# Varying a minibinder against Rickettsia bellii tRNA-specific adenosine deaminase

The target, tRNA-specific adenosine deaminase (possibly one domain of it): MREALKQAEIAFSKNEVPVGAVIVDRENQKIISKSYNNTEEKNNALYHAEIIAINEACRIISSKNLSDYDIYVTLEPCAMCAAAIAHSRLKRLFYGASDSKHGAVESNLRYFNSKACFHRPEIYSGIFAEDSALLMKGFFKKIRD

The starting minibinder, 94 residues long: GNENMDMVGDAFKKNPEERQKTLIKLGKALYEEYDSPDVAEIYSLLNKYHQNKKETIEKLEKLLEEMKKKQDSEEIKVIVEILEKIIKELKKLQ

Backbone model:
Amino acid sequence: MREALKQAEIAFSKNEVPVGAVIVDRENQKIISKSYNNTEEKNNALYHAEIIAINEACRIISSKNLSDYDIYVTLEPCAMCAAAIAHSRLKRLFYGASDSKHGAVESNLRYFNSKACFHRPEIYSGIFAEDSALLMKGFFKKIRD
Amino acid sequence: GNENMDMVGDAFKKNPEERQKTLIKLGKALYEEYDSPDVAEIYSLLNKYHQNKKETIEKLEKLLEEMKKKQDSEEIKVIVEILEKIIKELKKLQ
């Protein structure tokens, strides 16, 4: 999670929504991919930190299946990213701050509990949640000022 | 080493309202020190204790059993001891 927060800080410095993600090989304690939200720079609404991290991890390991890997993300995944996590068969999801507006894991849709979801990761929330929430709050204050 | 065990003891000397805040701080401090996936799970479970106390204890017990199977380092042995104390104290509150 600390590296995911560093990625979120990079997004913050680039005037992107400060969300960071990392994909980890738990057994070897090795980061496979890391990314930050990059929708404004890339002019693409799909370039959430989770999507970029998943794409890069699949490229590095040459597989569509991430069932031996965990994802850490600083903010509760939205519906798009929750579905991507399920399609990638990621083993565990660790996330920081809850997102009452767009989160889809434990907020709102609760995607992984739906009949449409064919794969559910183990879910662990609240990891550095206050730190992640402060970064989000600081970003929106910065944009308004 | 024993600073984390002292934090466990201190958390359970608090009243119920302060206890939840102290459990969150304990989980954070453990994760900052050990930076391991197992401790991330403990941290997350401690954050949710107030929402479902019985379920949290059950999940912590399952994690403890899994960690005992892989006690191959001094770090894991220390974490197991800390987790055992946390579970014991949480059960006393039930």
């Amino acid at each position: 999670m600390r590296e995911a927060l560093k990625q979120a800080e990079i997004a913050f410095s680039k005037n992107e929504v400060p969300v960071g993600a990392v994909i980890v090989d738990r057994e070897n304690q090795k980061i496979i991919s890391k990314s930050y939200n990059n929708t404004e720079e890339k002019n693409n609404a799909l370039y959430h930190a989770e999507i970029i991290a998943i794409n890069e991890a699949c490229r590095i390991i040459s597989s569509k299946n991430l069932s031996d890997y965990d994802i850490y993300v600083t903010l509760e995944p939205c519906a798009m990213c929750a579905a991507a996590i399920a399609h990638s068969r990621l083993k565990r999801l660790f996330y920081g701050a809850s997102d009452s507006k767009h989160g889809a894991v434990e907020s709102n849709l609760r995607y992984f509990n739906s009949k449409a979801c064919f794969h559910r990761p183990e879910i662990y929330s609240g990891i550095f949640a206050e730190d992640s929430a402060l970064l989000m709050k600081g970003f929106f204050k910065k944009i308004r000022d | 080493g024993n600073e984390n065990m002292d934090m466990v003891g201190d958390a359970f000397k608090k009243n119920p309202e302060e206890r939840q805040k102290t459990l969150i701080k304990l989980g954070k401090a453990l994760y900052e020190e050990y930076d391991s996936p197992d401790v991330a799970e403990i941290y997350s479970l401690l954050n949710k204790y107030h929402q479902n106390k019985k379920e949290t204890i059950e999940k912590l017990e399952k994690l403890l059993e899994e960690m005992k199977k892989k006690q191959d380092s001094e770090e894991i042995k220390v974490i197991v001891e800390i987790l055992e104390k946390i579970i014991k104290e949480l059960k006393k509150l039930q």

The site combines target strand residues, including R92, F94, Y124 and S125, with a loop carrying G126, I127 and F128. Binder helix 3 lies across both parts, while helix 2 meets target M1, I127, F128 and D131. All structures and binding effects here are computed, not measured.

## Step 1: K28R

Binder K28, on helix 2, rests against target F128 and forms a salt bridge with D131. With K28R, the complex is predicted to form slightly less readily.

Arginine keeps both interactions. Elsewhere, binder P37, D38 and E41 lose contact with target R26, which may outweigh the new hydrogen bonds along helix 3. The change is dropped.

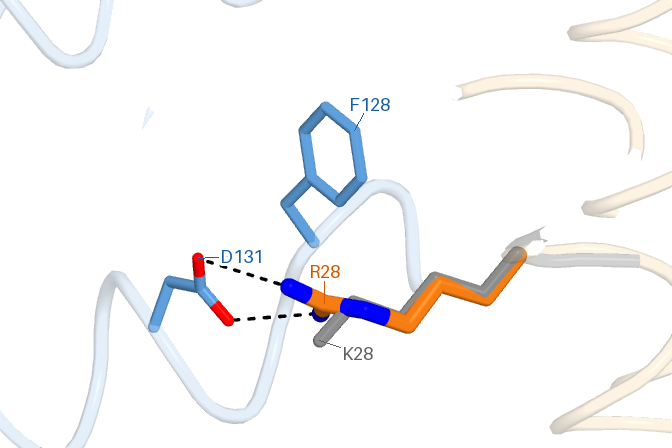
K28R beside target F128 and D131, with the old side chain gray, the new one orange and target residues blue. Only one of the repeated predictions is pictured each time, with dashes for its possible hydrogen bonds; a bond that most other predictions lack is treated as absent in the text.

## Step 2: E41I + Y43K + H50G + K88E

On helix 3, binder E41 pairs with target R26 and R92 and lies against F94 and Y124. Binder Y43 contacts target I127 and F128 and hydrogen-bonds to the F128 backbone. Binder H50 and K88 have no steady contacts. The prediction for this set: a large impairment.

No reliable bound pose emerges. Putting a charge against the hydrophobic loop is a plausible cause, as is placing flexible glycine in a helix, but the four effects cannot be separated. None of the changes is kept.

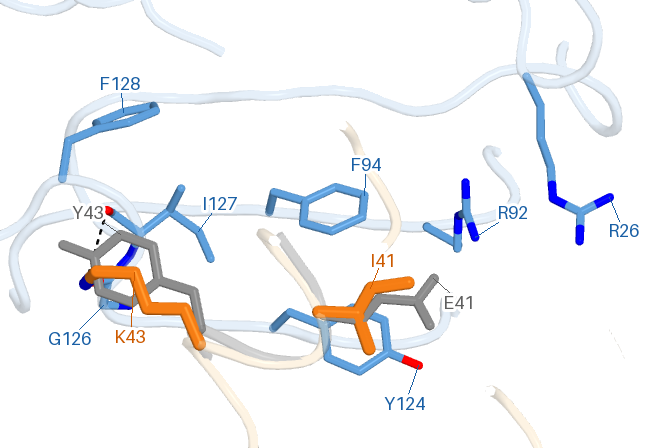
E41I and Y43K with target R26, R92, F94, Y124 and G126 to F128.

## Step 3: K28R + M67L

Binder K28 touches target F128 and D131, whereas M67, on binder helix 4, has no regular target partner. K28R + M67L has essentially no effect on predicted binding.

R28 again does lysine's job, L67 finds no partner, and helix 3 gains some contacts while losing others. These probably offset each other, and the starting design stays.

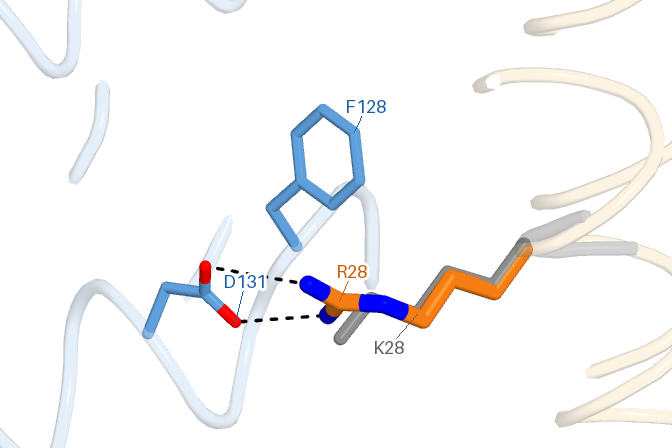
K28R with target F128 and D131.

## Step 4: Y43F

Binder Y43 lays its ring against target I127 and F128 and hydrogen-bonds to the F128 backbone. The computed effect of Y43F, judged against the best design so far, is a large reduction in binding.

The binder can no longer be placed with confidence. Phenylalanine lacks only the hydroxyl, which suggests that this group's hydrogen bond anchors the helix to the loop. Tyrosine stays.

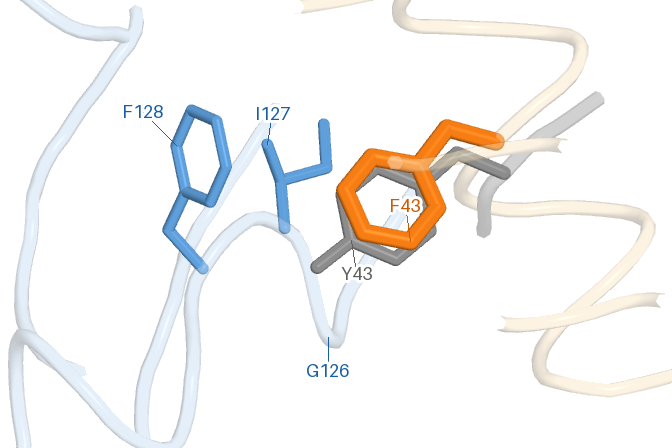
Y43F beside target G126, I127 and F128.

## Step 5: K28V + Y31I

Binder K28 meets target F128 and D131. One turn along, Y31 contacts target M1, I127 and F128 and hydrogen-bonds to the M1 backbone. With K28V + Y31I, the complex is expected to form far less readily.

There is no dependable pose to inspect. Short, branched hydrophobic side chains can supply neither the salt bridge nor a hydroxyl, so either change could be responsible. Both are discarded.

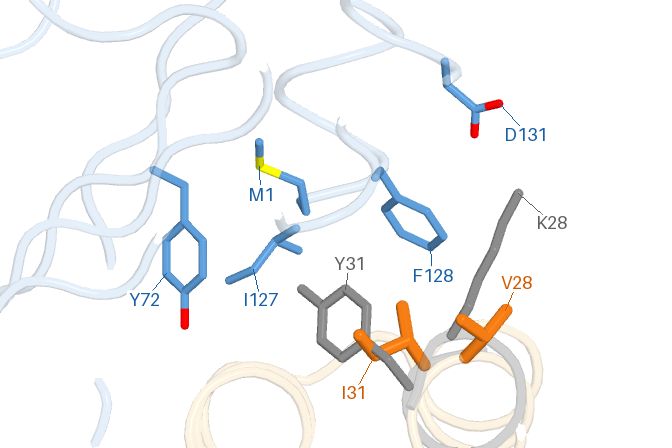
Y31I and K28V with target M1, Y72, I127, F128 and D131.

## Step 6: K28Y + S44L

Binder K28 pairs with target D131 next to F128, while binder S44 sits against target Y124 and hydrogen-bonds to the S125 backbone. The modelled verdict on K28Y + S44L: a large impairment.

The binding pose becomes uncertain. Leucine may be too bulky where serine approaches the strand, and tyrosine gives up the charge at 28, but neither is tested alone. Neither goes forward.

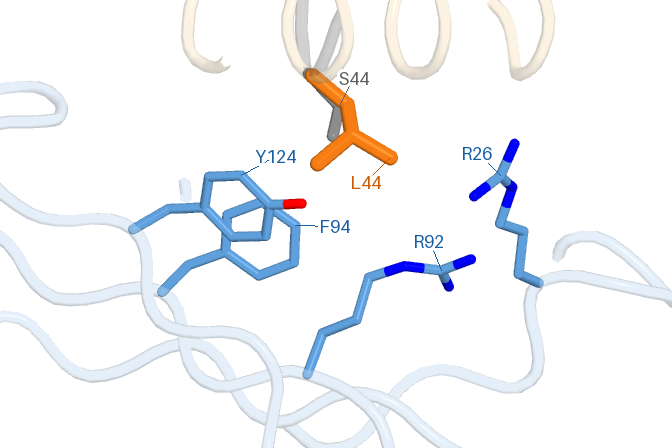
S44L, with the old binder laid onto the new pose, near target R26, R92, F94 and Y124.

## Step 7: P37Y + E41Y

Binder P37 touches target R26, and binder E41 contacts R26, R92, F94 and Y124 while sitting near the like-charged target E122. P37Y + E41Y leaves predicted binding about the same.

Y37 reaches target V24, Q29, I31 and Y72. Y41 lies against glutamate's former partners and hydrogen-bonds to R92 and E122. However, the pose shifts: binder K28 loses target F128 and D131, and binder Y31 no longer packs against target M1. Gains on one helix seem to be paid for on the other, and the pair is not kept.

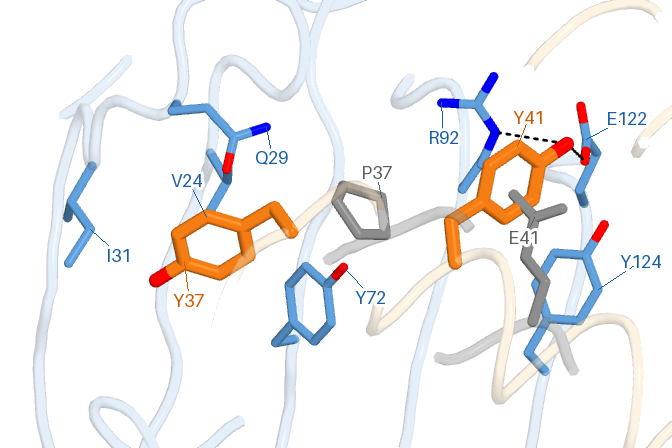
E41Y and P37Y among target V24, Q29, I31, Y72, R92, E122 and Y124.

## Step 8: Y31I + A40V + Y43V + K48Y

Binder Y31 and Y43 both contact target I127 and F128, and binder A40 rests on target F94. Binder K48 has a salt bridge to target E106 and a hydrogen bond to S125. Against the best design so far, the expected effect of these four changes is a large reduction in binding.

No convincing pose results. Losing both loop-facing tyrosines fits the earlier steps, although 40 and 48 may contribute too. The starting design remains.

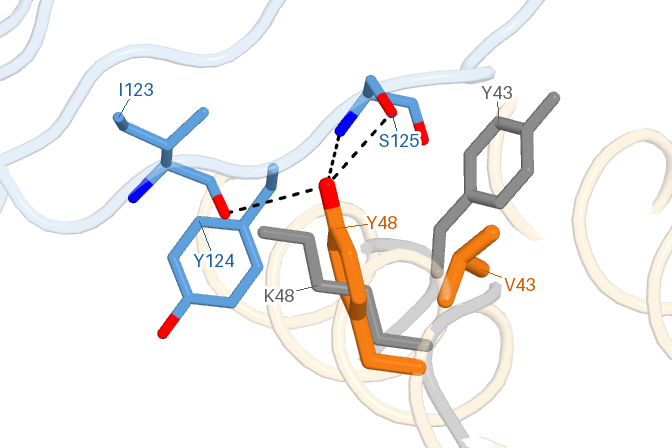
K48Y and Y43V, with the old binder laid onto the new pose, near target I123, Y124 and S125.

## Step 9: E41R + N47S

Binder E41 pairs with target R26 and R92 and covers F94 and Y124, close to E122. Binder N47 hydrogen-bonds to the target G126 backbone. With E41R + N47S, the complex is predicted to form more readily, and both changes carry forward.

R41 keeps the aromatic contacts and hydrogen-bonds to Y124, although it sits near the positive R92. S47 only grazes S125 and G126. Binder P37 moves from target R26 to Q29, binder D38 loses its R26 salt bridge, and binder K70 is no longer near that arginine. Easing the repulsions with E122 and R26 may help, but neither change can claim the gain alone.

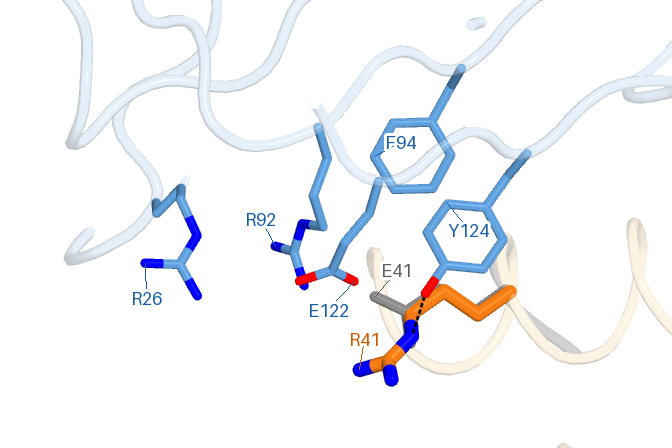
E41R with target R26, R92, F94, E122 and Y124.

## Step 10: Y43I

Binder Y43 still contacts target I127 and F128 and bonds to the F128 backbone. The prediction for Y43I on this target: a large impairment.

Isoleucine scarcely reaches I127. Helix 2 is affected too, as binder Y31 loses its packing with target M1 and I127, and binder K28 swaps target D131 for E130. Together with Y43F, this suggests the position needs both reach and a hydroxyl. Y43 is retained.

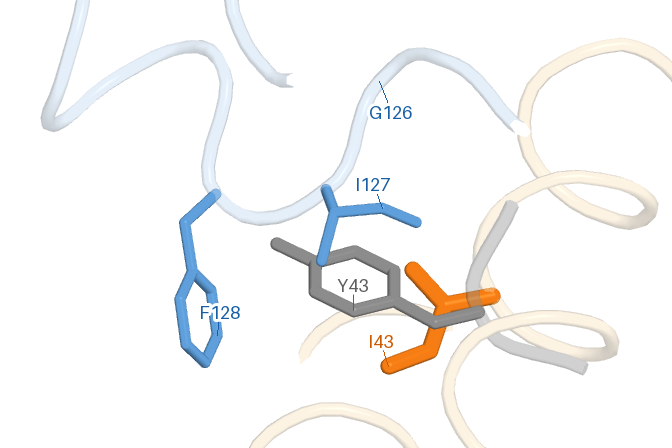
Y43I beside target G126, I127 and F128.

## Step 11: L30M + K68R + I87V + L90A

These residues, on binder helices 2, 4 and 5, make no lasting target contact. Changing all four has no appreciable effect on computed binding.

The replacements make none either, which probably explains the result. They are left behind.

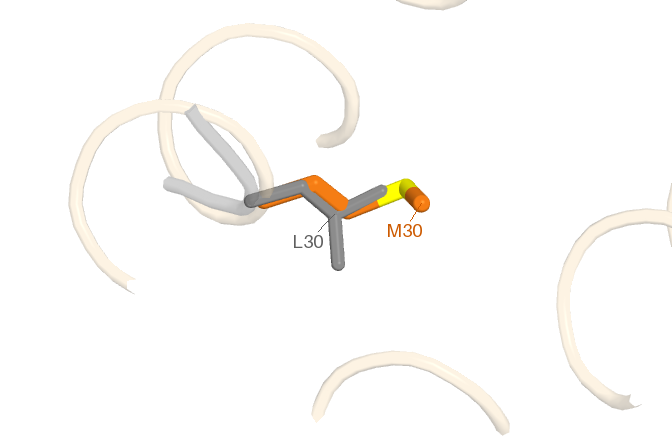
L30M, with no target residue close enough to draw.

## Step 12: G1D + P37A + M67L + I76L

Binder P37 now touches target Q29, while binder G1, at the chain's start, and M67 and I76, on helices 4 and 5, lack steady contacts. Relative to the best design so far, the predicted effect is neutral.

A37 only brushes target Q29, D70, Y72, R92 and F94, and binder E32 trades a salt bridge with target R2 for a backbone hydrogen bond. Proline's contact appears to matter little. The set is not adopted.

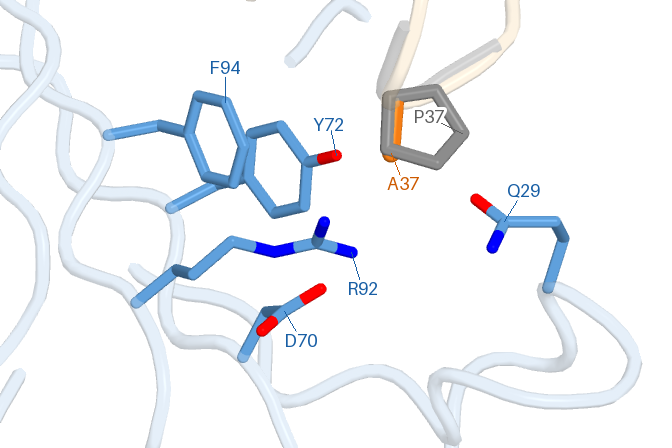
P37A near target Q29, D70, Y72, R92 and F94.

## Step 13: R41I

Binder R41 lies on target F94 and Y124, hydrogen-bonds to Y124 and sits close to R92. With R41I, the complex is expected to form slightly more readily, so the change is kept.

Isoleucine preserves the packing on both rings. Removing the repulsion with R92 probably just outweighs the lost hydrogen bond. This also suggests that I41 is not the main problem in step 2.

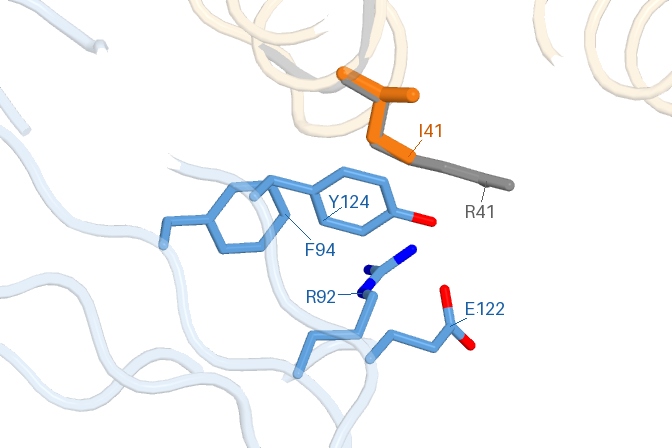
R41I with target R92, F94, E122 and Y124.

## Step 14: T22A + K28R + S47N + V78K

Binder K28 contacts target F128 and D131, and binder S47 skims target S125 and G126. Binder T22 and V78, on helices 2 and 5, have no steady partners. The combination improves predicted binding and is kept.

R28 retains lysine's contacts while approaching the like-charged target R2. N47 only grazes G126, and A22 and K78 make no steady contact. The contacts do not explain the gain, and K28R alone is slightly unfavorable in step 1.

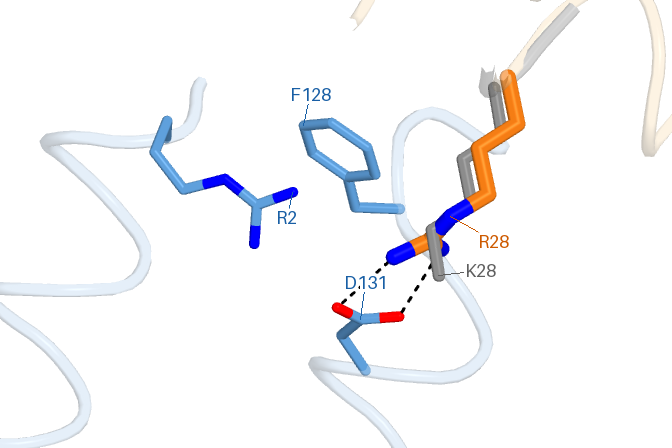
K28R with target R2, F128 and D131.

## The resulting design

The overall best comes from step 14 and is predicted to bind far better than the start, with moderate confidence in the modelled interface. Its net changes are T22A + K28R + E41I + V78K, since position 47 returns to asparagine.

Its sequence: GNENMDMVGDAFKKNPEERQKALIKLGRALYEEYDSPDVAIIYSLLNKYHQNKKETIEKLEKLLEEMKKKQDSEEIKKIVEILEKIIKELKKLQ

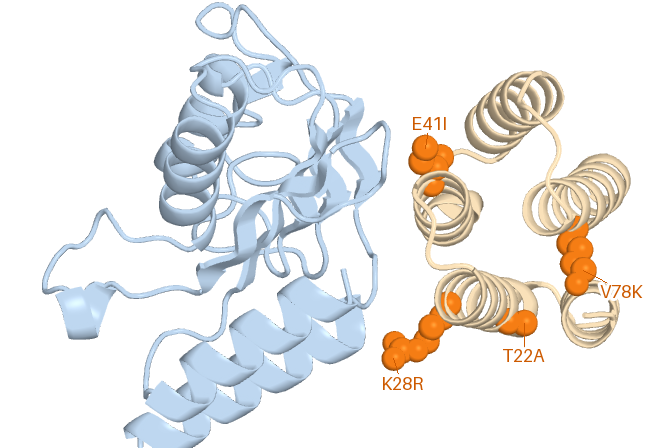
The whole final complex, with the target pale blue, the binder pale orange and side chains that differ from the start as orange spheres.

## What this target wants from a binder

The predictions most clearly favor tyrosine at binder position 43, covering target I127 and F128 and bonding to the loop backbone. Even phenylalanine is a poor substitute. On helix 2, they favor Y31 against the same loop and lysine or arginine at 28 to pair with target D131, though that evidence comes from combined changes.

Over target F94 and Y124, they slightly prefer uncharged isoleucine to arginine at binder 41, and the original salt bridges there appear dispensable. The best design also keeps a small A40 on target F94, S44 bonded to the target S125 backbone, and binder E32 and K48 paired with target R2 and E106, none of them tested alone.

The predictions argue against removing the loop-facing tyrosines, and bulkier residues at binder 37 and 41 bring no net gain when helix 2 loses contacts in exchange.